The target was the bacterial ChsH2 C-terminal OB-fold domain-containing protein.

Target sequence: MRREHFGERVTGTVYTETVVHLAPEAFAKDVPYQVVIVTLEDGTRITGRMVDDRVSIGDPVERVDVHDEVPFFQKAPSQLT

Starting antibody Fv (H: heavy, L: light, each numbered sequentially): VH: QVQLQESGPGLVKPSETLSLTCTVSGFSPPVRRIHWVRQAPGKGLEWLGVIFTSGWAYYNTPFTSRLTISVDTSKNQFSLKLSSVTAADTAVYYCARLASLRNSHWGQGTLVTVSS VL: EIVLTQSPDFQSVTPKEKVTITCRASQSVGSDLHWYQQKPDQSPKLLIKHASELVSGIPSRFSGSGSGTDFTLTINSLEAEDAATYYCQQSRYYPRTFGQGTKLEIK

Predicted starting complex, target first:
């Protein structure tokens, strides 16, 4: 599978997650969305959102965008299949 | 309200480049990822690739040497180019938001015929 | 790559009967398996997402079950309008993959 990347590759593992169904007025149009805390490969943890995927604790993810200083992640392609 | 619309030439000569555009509108929140899928007449669905509005793209293995997917966020447009086409590339081409946390949305599809 | 194998490829069915379509994945996809309906000359329409979640607006006669590698789409009381081709699709891995399709026709 060919990939095209722009910028620094940031990968990690989902540490916690929650799906937001009811949000403050500023984000009401965005629901439902999934918020994640990701443990990066260096061990630090950051908060971000999933683009559109639904993930579970322990799933591998990679950052694919940053909007308004919020990191956005996708489920990372499997390296074992 | 929500629309994905494919456009491009319906006829492409062998060995030339197939070029399509997907125009996206009406999504709230805005679309951040678009998939391209094709379907040869009478056949099943085939995933071609995906692009994020950041410019990140993944291409299916059979198409890695011939396929380019791109985005112009100022126009809400996603583009597909497939080079060196043959009759095997004749298909209906879709841009789509595939199933995820949200519902899916598919364009109407555009038939591209590869013929002399 | 995850291969999804549907069964049967084709089935001719009588209205009001129960129809079961299976999808088997070559490796576990958890519950990241979705079902689409496609009628002639139309785009696919999502019926079931994440194995068992009925999409809003889809008739309750449609249901889905399974996890891991074995998944089932059920139509409990077939209607004439359900004549279509049905595809499973996995979203756990890239590349995304579809089953080969199951065509249902009305007797």
């Amino acid at each position: 599978m060919r990939r095209e990347h722009f910028g620094e590759r940031v990968t990690g593992t989902v540490y916690t997650e929650t799906v937001v169904h009811l949000a403050p007025e500023a984000f009401a149009k965005d629901v439902p969305y999934q918020v994640v805390i990701v443990t990066l490969e260096d061990g630090t943890r950051i908060t971000g959102r999933m683009v559109d995927d639904r993930v579970s604790i322990g799933d591998p993810v990679e950052r694919v965008d940053v909007h308004d200083e919020v990191p956005f992640f996708q489920k990372a392609p499997s390296q074992l299949t | 309200q929500v629309q994905l619309q494919e456009s491009g030439p319906g006829l492409v000569k062998p060995s030339e480049t197939l070029s399509l555009t997907c125009t996206v509108s009406g999504f709230s929140p805005p679309v951040r990822r678009i998939h391209w899928v094709r379907q040869a007449p009478g056949k099943g669905l085939e995933w071609l690739g995906v692009i994020f509005t950041s410019g990140w793209a993944y291409y299916n293995t059979p198409f890695t040497s011939r396929l380019t997917i791109s985005v112009d966020t100022s126009k809400n447009q996603f583009s597909l180019k497939l080079s060196s086409v043959t009759a095997a590339d004749t298909a209906v081409y879709y841009c789509a938001r595939l199933a995820s946390l949200r519902n899916s949305h598919w364009g109407q599809g555009t038939l591209v015929t590869v013929s002399s | 790559e995850i291969v999804l194998t549907q069964s049967p490829d084709f089935q001719s069915v009588t209205p009001k009967e129960k129809v079961t379509i299976t999808c088997r994945a070559s490796q576990s996809v958890g519950s990241d398996l979705h079902w689409y309906q496609q009628k002639p000359d139309q785009s696919p329409k999502l019926l079931i997402k994440h194995a068992s979640e009925l999409v809003s607006g889809i008739p309750s006669r449609f249901s889905g079950s399974g996890s891991g590698t074995d998944f089932t789409l059920t139509i409990n009381s077939l209607e004439a309008e359900d004549a279509a081709t049905y595809y499973c699709q996995q979203s756990r891995y890239y590349p995304r993959t579809f089953g080969q399709g199951t065509k249902l026709e009305i007797k």

All structures and outcomes below came from computational prediction rather than measurement, and real binding may differ.

## Round 1: L:Arg92

The edit was L:arginine 92 to glycine, in CDR-L3. The arginine formed a salt bridge with target Asp59 and lay near target Lys75. Predicted affinity was essentially unchanged, and the starting design remained the reference. Glycine made no stable contact, so losing an attraction may have been offset by losing a repulsion.

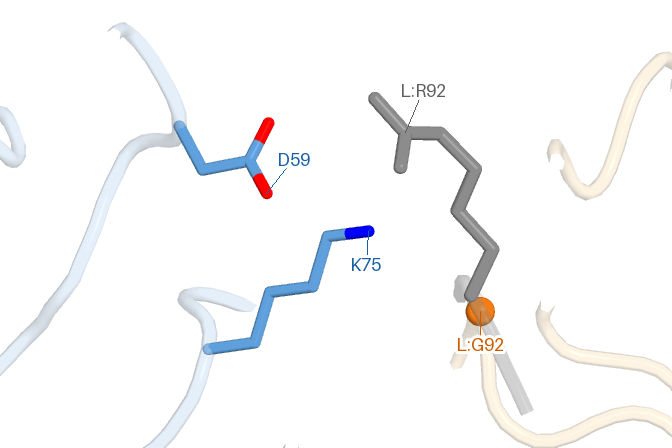
L:arginine 92 to glycine, with the old side chain in gray, the new residue in orange, and target Asp59 and Lys75 in blue. Dashes in these pictures mark polar contacts in a single prediction; the text follows the consensus of the predictions, so the two can differ.

## Round 2: H:Ala99

In CDR-H3, H:alanine 99, which had no persistent target contact, was changed to serine. The edit improved modelled binding and entered the reference. Serine rested against target Asp52 and hydrogen-bonded to its backbone, while H:Ser100 gained a backbone-to-backbone bond with the same residue. A small polar side chain may have helped seat the loop, although neighboring contacts also shifted.

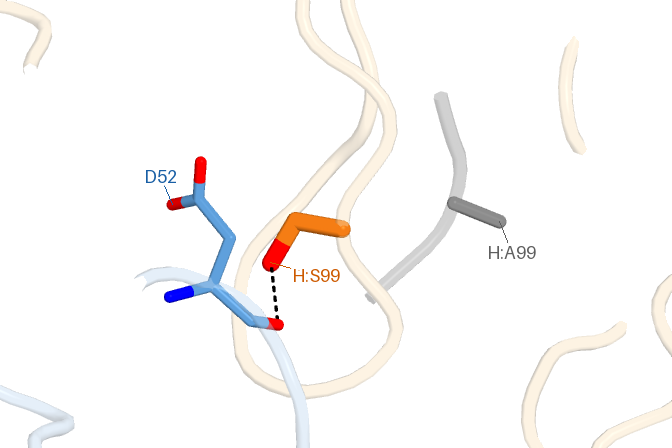
H:alanine 99 to serine, beside target Asp52.

## Round 3: H:Leu101

H:leucine 101 to glycine removed a CDR-H3 side chain that lay against target Val19, Gln34, Asp52, Asp53 and Arg54. The computed effect was strongly unfavorable, and the edit was dropped. The variant could not be placed reliably on the target. Lost packing and a more flexible loop were plausible causes.

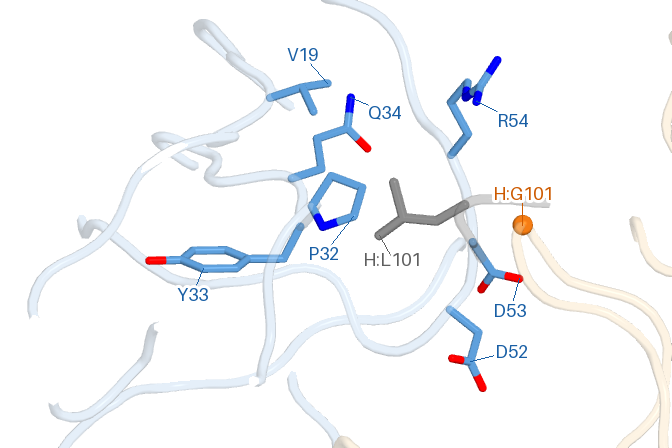
H:leucine 101 to glycine, with target Val19, Pro32 to Gln34, and Asp52 to Arg54.

## Round 4: L:Glu53

L:glutamate 53 to tryptophan replaced a CDR-L2 residue that formed a salt bridge with target Arg54. Predicted binding went down, so the reference kept glutamate. Tryptophan packed against Arg54, but this apparently did not make up for the lost charge pairing.

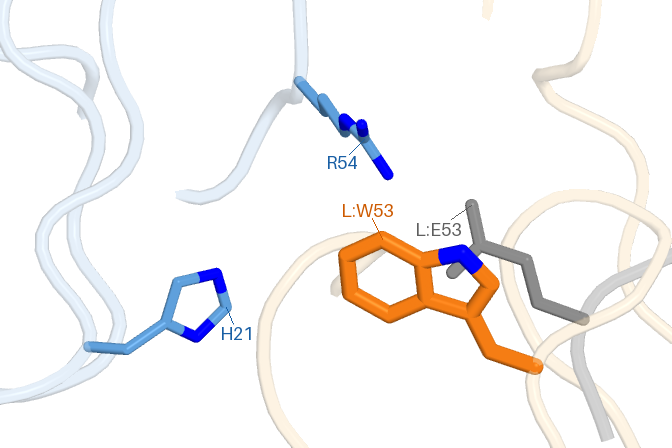
L:glutamate 53 to tryptophan, with target His21 and Arg54.

## Round 5: H:Arg33 and H:Trp56

H:arginine 33 to serine (CDR-H1) was combined with H:tryptophan 56 to arginine (CDR-H2). H:Arg33 touched target Val51 and formed salt bridges with Asp52 and Asp53, while H:Trp56 touched target His5. Together the edits left expected affinity about level, and neither was retained. Serine hydrogen-bonded to target Asp52, and the new arginine paired with target Glu62 but approached the like-charged Arg9. Gains and losses may have cancelled.

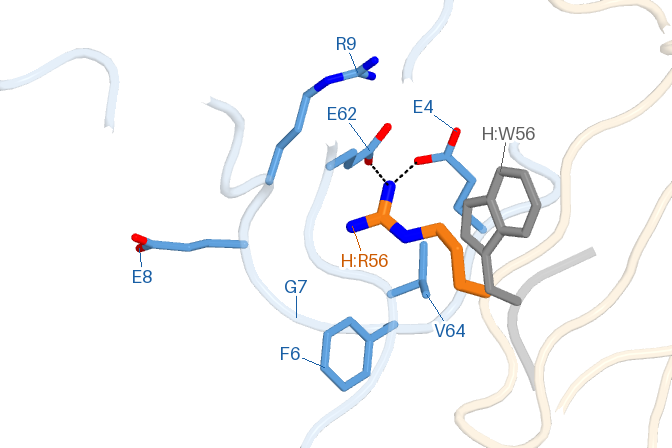
H:tryptophan 56 to arginine, among target residues including Phe6, Arg9, Glu62 and Val64.

## Round 6: H:Arg33 and L:Tyr93

H:arginine 33 to alanine was paired with L:tyrosine 93 to aspartate (CDR-L3). The arginine engaged target Val51, Asp52 and Asp53, and the tyrosine leaned on target Ser78. The pair improved predicted binding, and both edits were carried forward. Alanine only grazed Val51 and Asp52, whereas aspartate hydrogen-bonded to the backbone and side chain of Ser78. The L:Ser91 backbone also gained a bond to target Lys75. The new hydrogen bonds or the reduced bulk could have helped, but neither edit was tested alone.

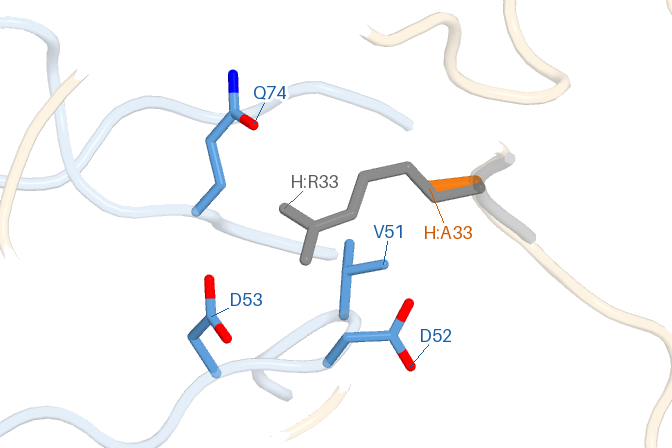
H:arginine 33 to alanine, with target Val51, Asp52, Asp53 and Gln74.

## Round 7: L:Tyr94

The edit was L:tyrosine 94 to asparagine, in CDR-L3. Tyrosine contacted target Met1, Gln74 and Pro77, with a hydrogen bond to Gln74. The modelled effect on binding was negligible, and the reference stood. Asparagine retained only the Pro77 contact, suggesting that the others contributed little.

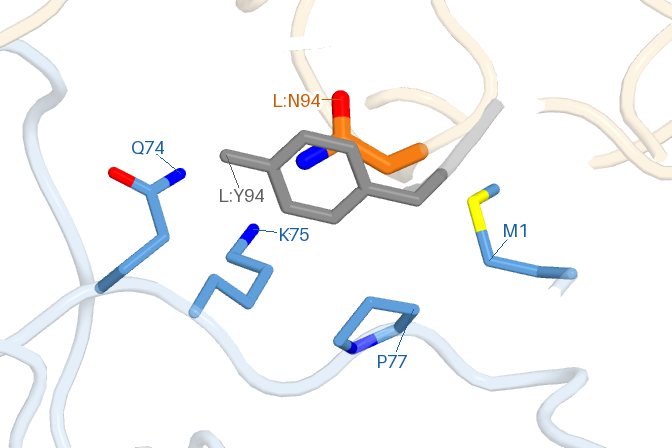
L:tyrosine 94 to asparagine, with target Met1, Gln74, Lys75 and Pro77.

## Round 8: H:Arg32

H:arginine 32 to lysine altered a CDR-H1 residue that rested on target Phe72, close to the positive charge of target Arg49. Computed binding stayed put, as did the reference. Lysine kept the Phe72 contact and formed a salt bridge with target Asp65. The contacts did not explain why this brought no benefit.

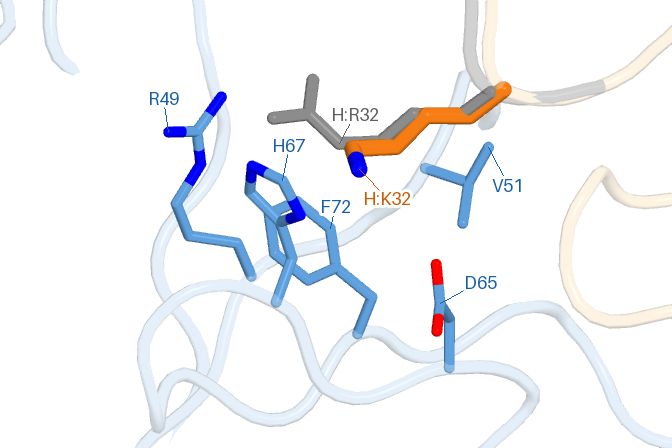
H:arginine 32 to lysine, with target Arg49, Val51, Asp65, His67 and Phe72.

## Round 9: H:Ala33 and H:Ala57

The edits were H:alanine 33 to tyrosine and H:alanine 57 to asparagine (CDR-H2). H:Ala33 scarcely reached target Val51 and Asp52, and H:Ala57 shared a backbone hydrogen bond with target Glu4. The combination lowered predicted affinity and was discarded. Both new residues added contacts with those same partners, but H:Trp47 lost its packing against target Met1, H:Tyr58 its hydrogen bond to target Glu62, and H:Tyr59 its backbone pairing with target Arg2. The added bulk may have displaced the surrounding interface.

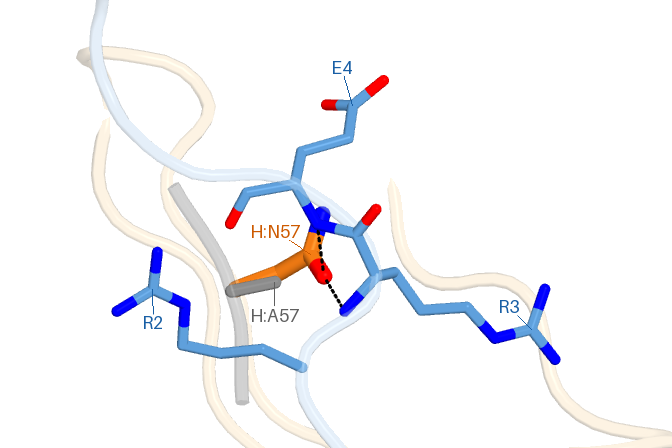
H:alanine 57 to asparagine, with target Arg2, Arg3 and Glu4.

## Round 10: H:Arg32 and H:Phe52

H:arginine 32 to asparagine accompanied H:phenylalanine 52 to arginine (CDR-H2). H:Arg32 lay by target Arg49 and Phe72, and H:Phe52 nestled against target Val51, Val64 and Gln74. The pair severely impaired modelled binding and was not kept. No dependable binding geometry emerged. Placing a charge against two valines was a likely cause, though the asparagine may have contributed.

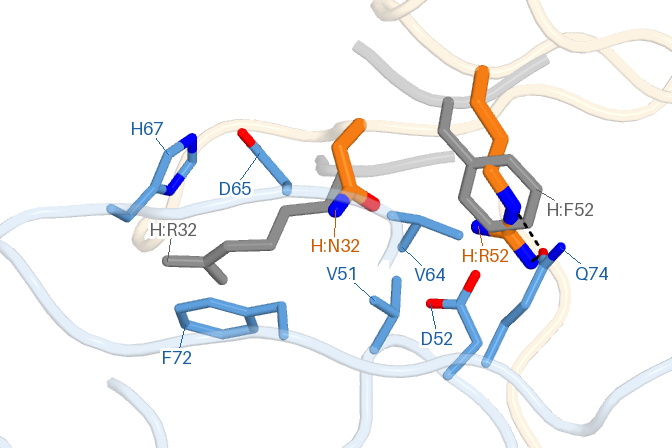
H:phenylalanine 52 to arginine and H:arginine 32 to asparagine, with target residues including Val51, Val64, Phe72 and Gln74.

## Round 11: H:Leu98

H:leucine 98 to glutamate changed a CDR-H3 residue that only brushed target Asp52. The predicted effect was essentially null, and leucine stayed. Glutamate was equally peripheral, which probably explained why its charge was tolerated. H:Ser99 lost its bond to the Asp52 backbone without evident cost.

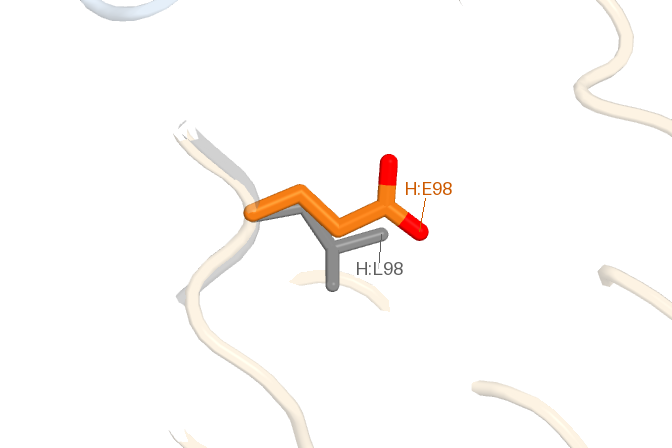
H:leucine 98 to glutamate, with no target residue near enough to be drawn.

## Round 12: H:Ser99 and H:Leu101

H:serine 99 to leucine was made with H:leucine 101 to glutamine. Both original residues hydrogen-bonded to the backbone of target Asp52, and H:Leu101 also touched target Val19, Gln34, Asp53 and Arg54. Expected binding held steady, and the reference was retained. H:Leu99 hardly met the target, but glutamine contacted target Pro32 and hydrogen-bonded to Arg54, while H:Arg102 gained contacts with target Val31 and Pro32. Unlike glycine, glutamine seemed able to support an alternative set of loop contacts.

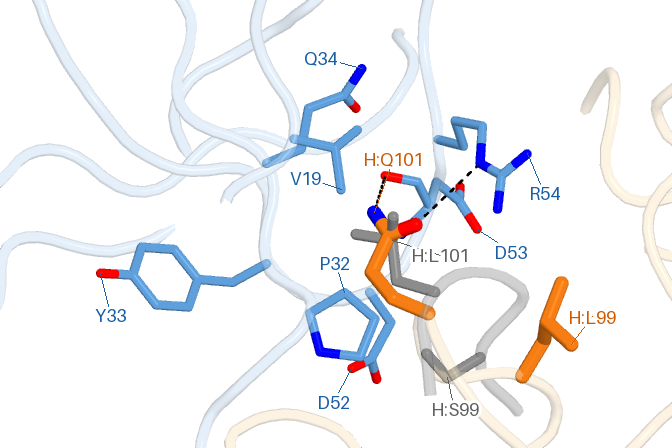
H:leucine 101 to glutamine and H:serine 99 to leucine, with target residues including Val19, Pro32, Asp52 and Arg54.

## Round 13: H:Tyr58 and H:Ser99

The edits were H:tyrosine 58 to histidine (CDR-H2) and H:serine 99 to proline. Tyrosine packed against target Met1, Arg3, Gln74 and Pro77 and hydrogen-bonded to Glu62 and Gln74, while serine engaged target Asp52. Together they sharply lowered computed affinity, and both were rejected. Histidine made neither of the tyrosine's hydrogen bonds, proline barely reached Asp52, and H:Ser100 lost its bonds to the target backbone. The shorter ring, a proline-constrained loop, or both could have been responsible.

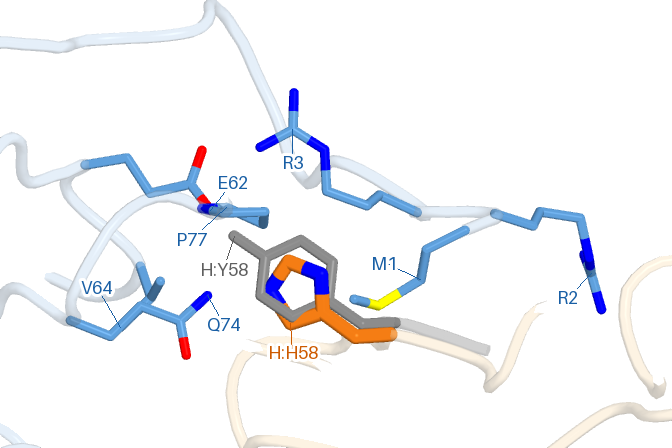
H:tyrosine 58 to histidine, with target residues including Met1, Arg3, Glu62, Gln74 and Pro77.

## Round 14: H:Arg32

H:arginine 32, still touching target Phe72 and near target Arg49, was changed to tyrosine. This improved predicted binding and gave a new reference. Tyrosine only skimmed target Val51 and Asp52, but H:Ser28 gained contacts with target Lys29 and Asp30, and H:Pro29 settled against Phe72. H:Arg102 also no longer lay close to Arg49. Since lysine had made no difference, the benefit plausibly came from removing positive charge and repositioning CDR-H1.

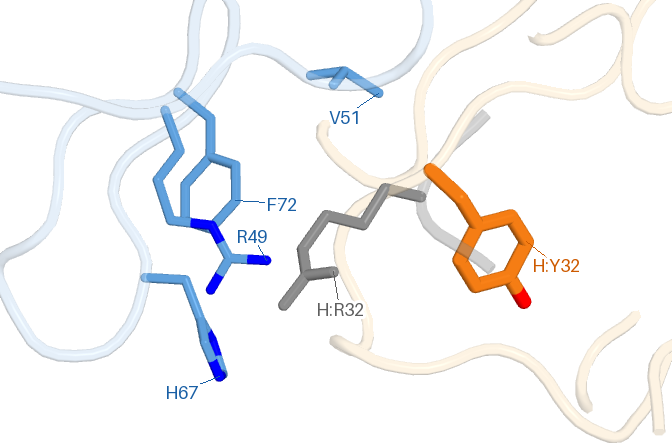
H:arginine 32 to tyrosine, with target Arg49, Val51, His67 and Phe72.

## Round 15: L:Tyr94

L:tyrosine 94 to leucine replaced a ring that now contacted target Met1 and Pro77. The modelled effect was neutral, and the edit was not adopted. Leucine kept the Pro77 contact, and H:Tyr58 regained a hydrogen bond to target Gln74. As with asparagine, an aromatic ring appeared unnecessary here.

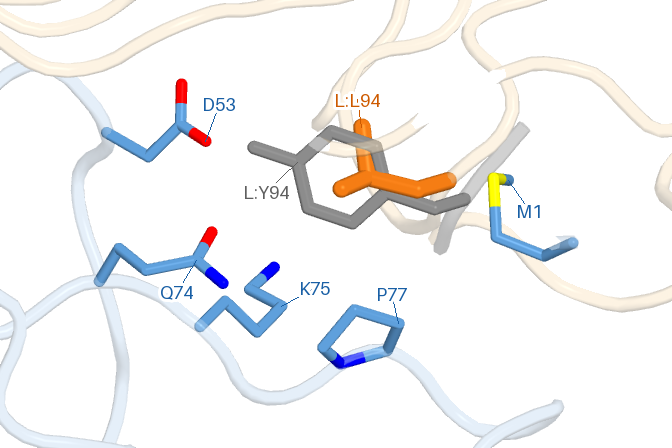
L:tyrosine 94 to leucine, with target Met1, Asp53, Gln74, Lys75 and Pro77.

## Round 16: H:Ser99

The edit was H:serine 99 to threonine. In this reference, serine hydrogen-bonded to both the backbone and the side chain of target Asp52. Predicted binding stayed about the same, and serine was kept. Threonine made only marginal contact, and H:Arg97 and H:Ser100 also lost bonds to Asp52. New contacts from H:Leu101 to target Tyr33 and from H:Arg102 to target Pro32 may have compensated.

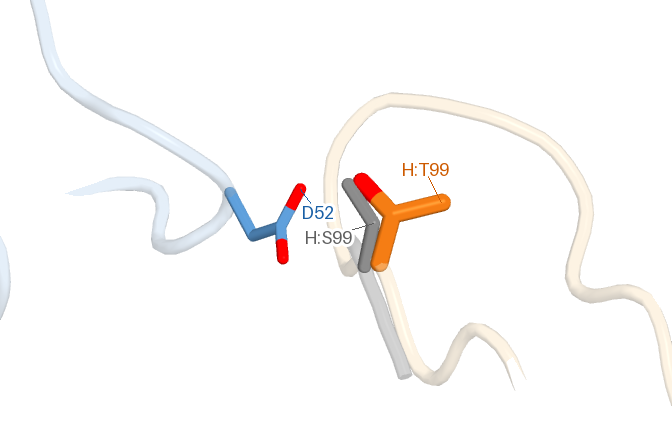
H:serine 99 to threonine, beside target Asp52.

## Final design and target preferences

The best design was the round 14 reference, which carried H:Tyr32, H:Ala33, H:Ser99 and L:Asp93. It was predicted to bind far better than the start, with a confidently modelled interface.

Final sequence: VH: QVQLQESGPGLVKPSETLSLTCTVSGFSPPVYAIHWVRQAPGKGLEWLGVIFTSGWAYYNTPFTSRLTISVDTSKNQFSLKLSSVTAADTAVYYCARLSSLRNSHWGQGTLVTVSS VL: EIVLTQSPDFQSVTPKEKVTITCRASQSVGSDLHWYQQKPDQSPKLLIKHASELVSGIPSRFSGSGSGTDFTLTINSLEAEDAATYYCQQSRDYPRTFGQGTKLEIK

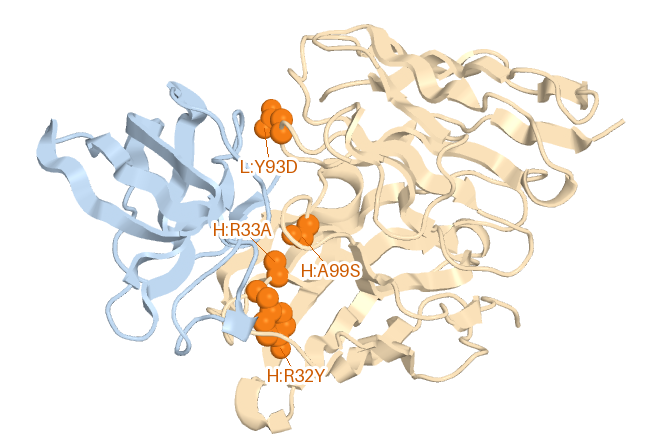
The final complex, with the target in pale blue, the binder in pale orange, and side chains that differ from the start as orange spheres.

The predictions favored an interface carried mainly by the heavy chain. In CDR-H2, hydrophobic H:Phe52 covered target Val51 and Val64, H:Tyr58 combined aromatic packing with a hydrogen bond to target Glu62, and the H:Ala57 and H:Tyr59 backbones paired with the target's N-terminal strand. CDR-H3 did better with serine than alanine at H:99, beside target Asp52, and appeared to need a substantial side chain such as leucine at H:101. In CDR-H1, the preferred residues were an uncharged tyrosine at H:32 and a small alanine at H:33, the latter introduced together with L:Asp93, which bonded to target Ser78. The light chain was also best with an acidic L:Glu53 facing target Arg54, whereas L:92, L:94 and H:98 tolerated the substitutions tried.

The predictions argued against glycine at H:101 and tryptophan at L:53. From paired edits only, they also cautioned against arginine at H:52 with asparagine at H:32, histidine at H:58 with proline at H:99, and added bulk at both H:33 and H:57.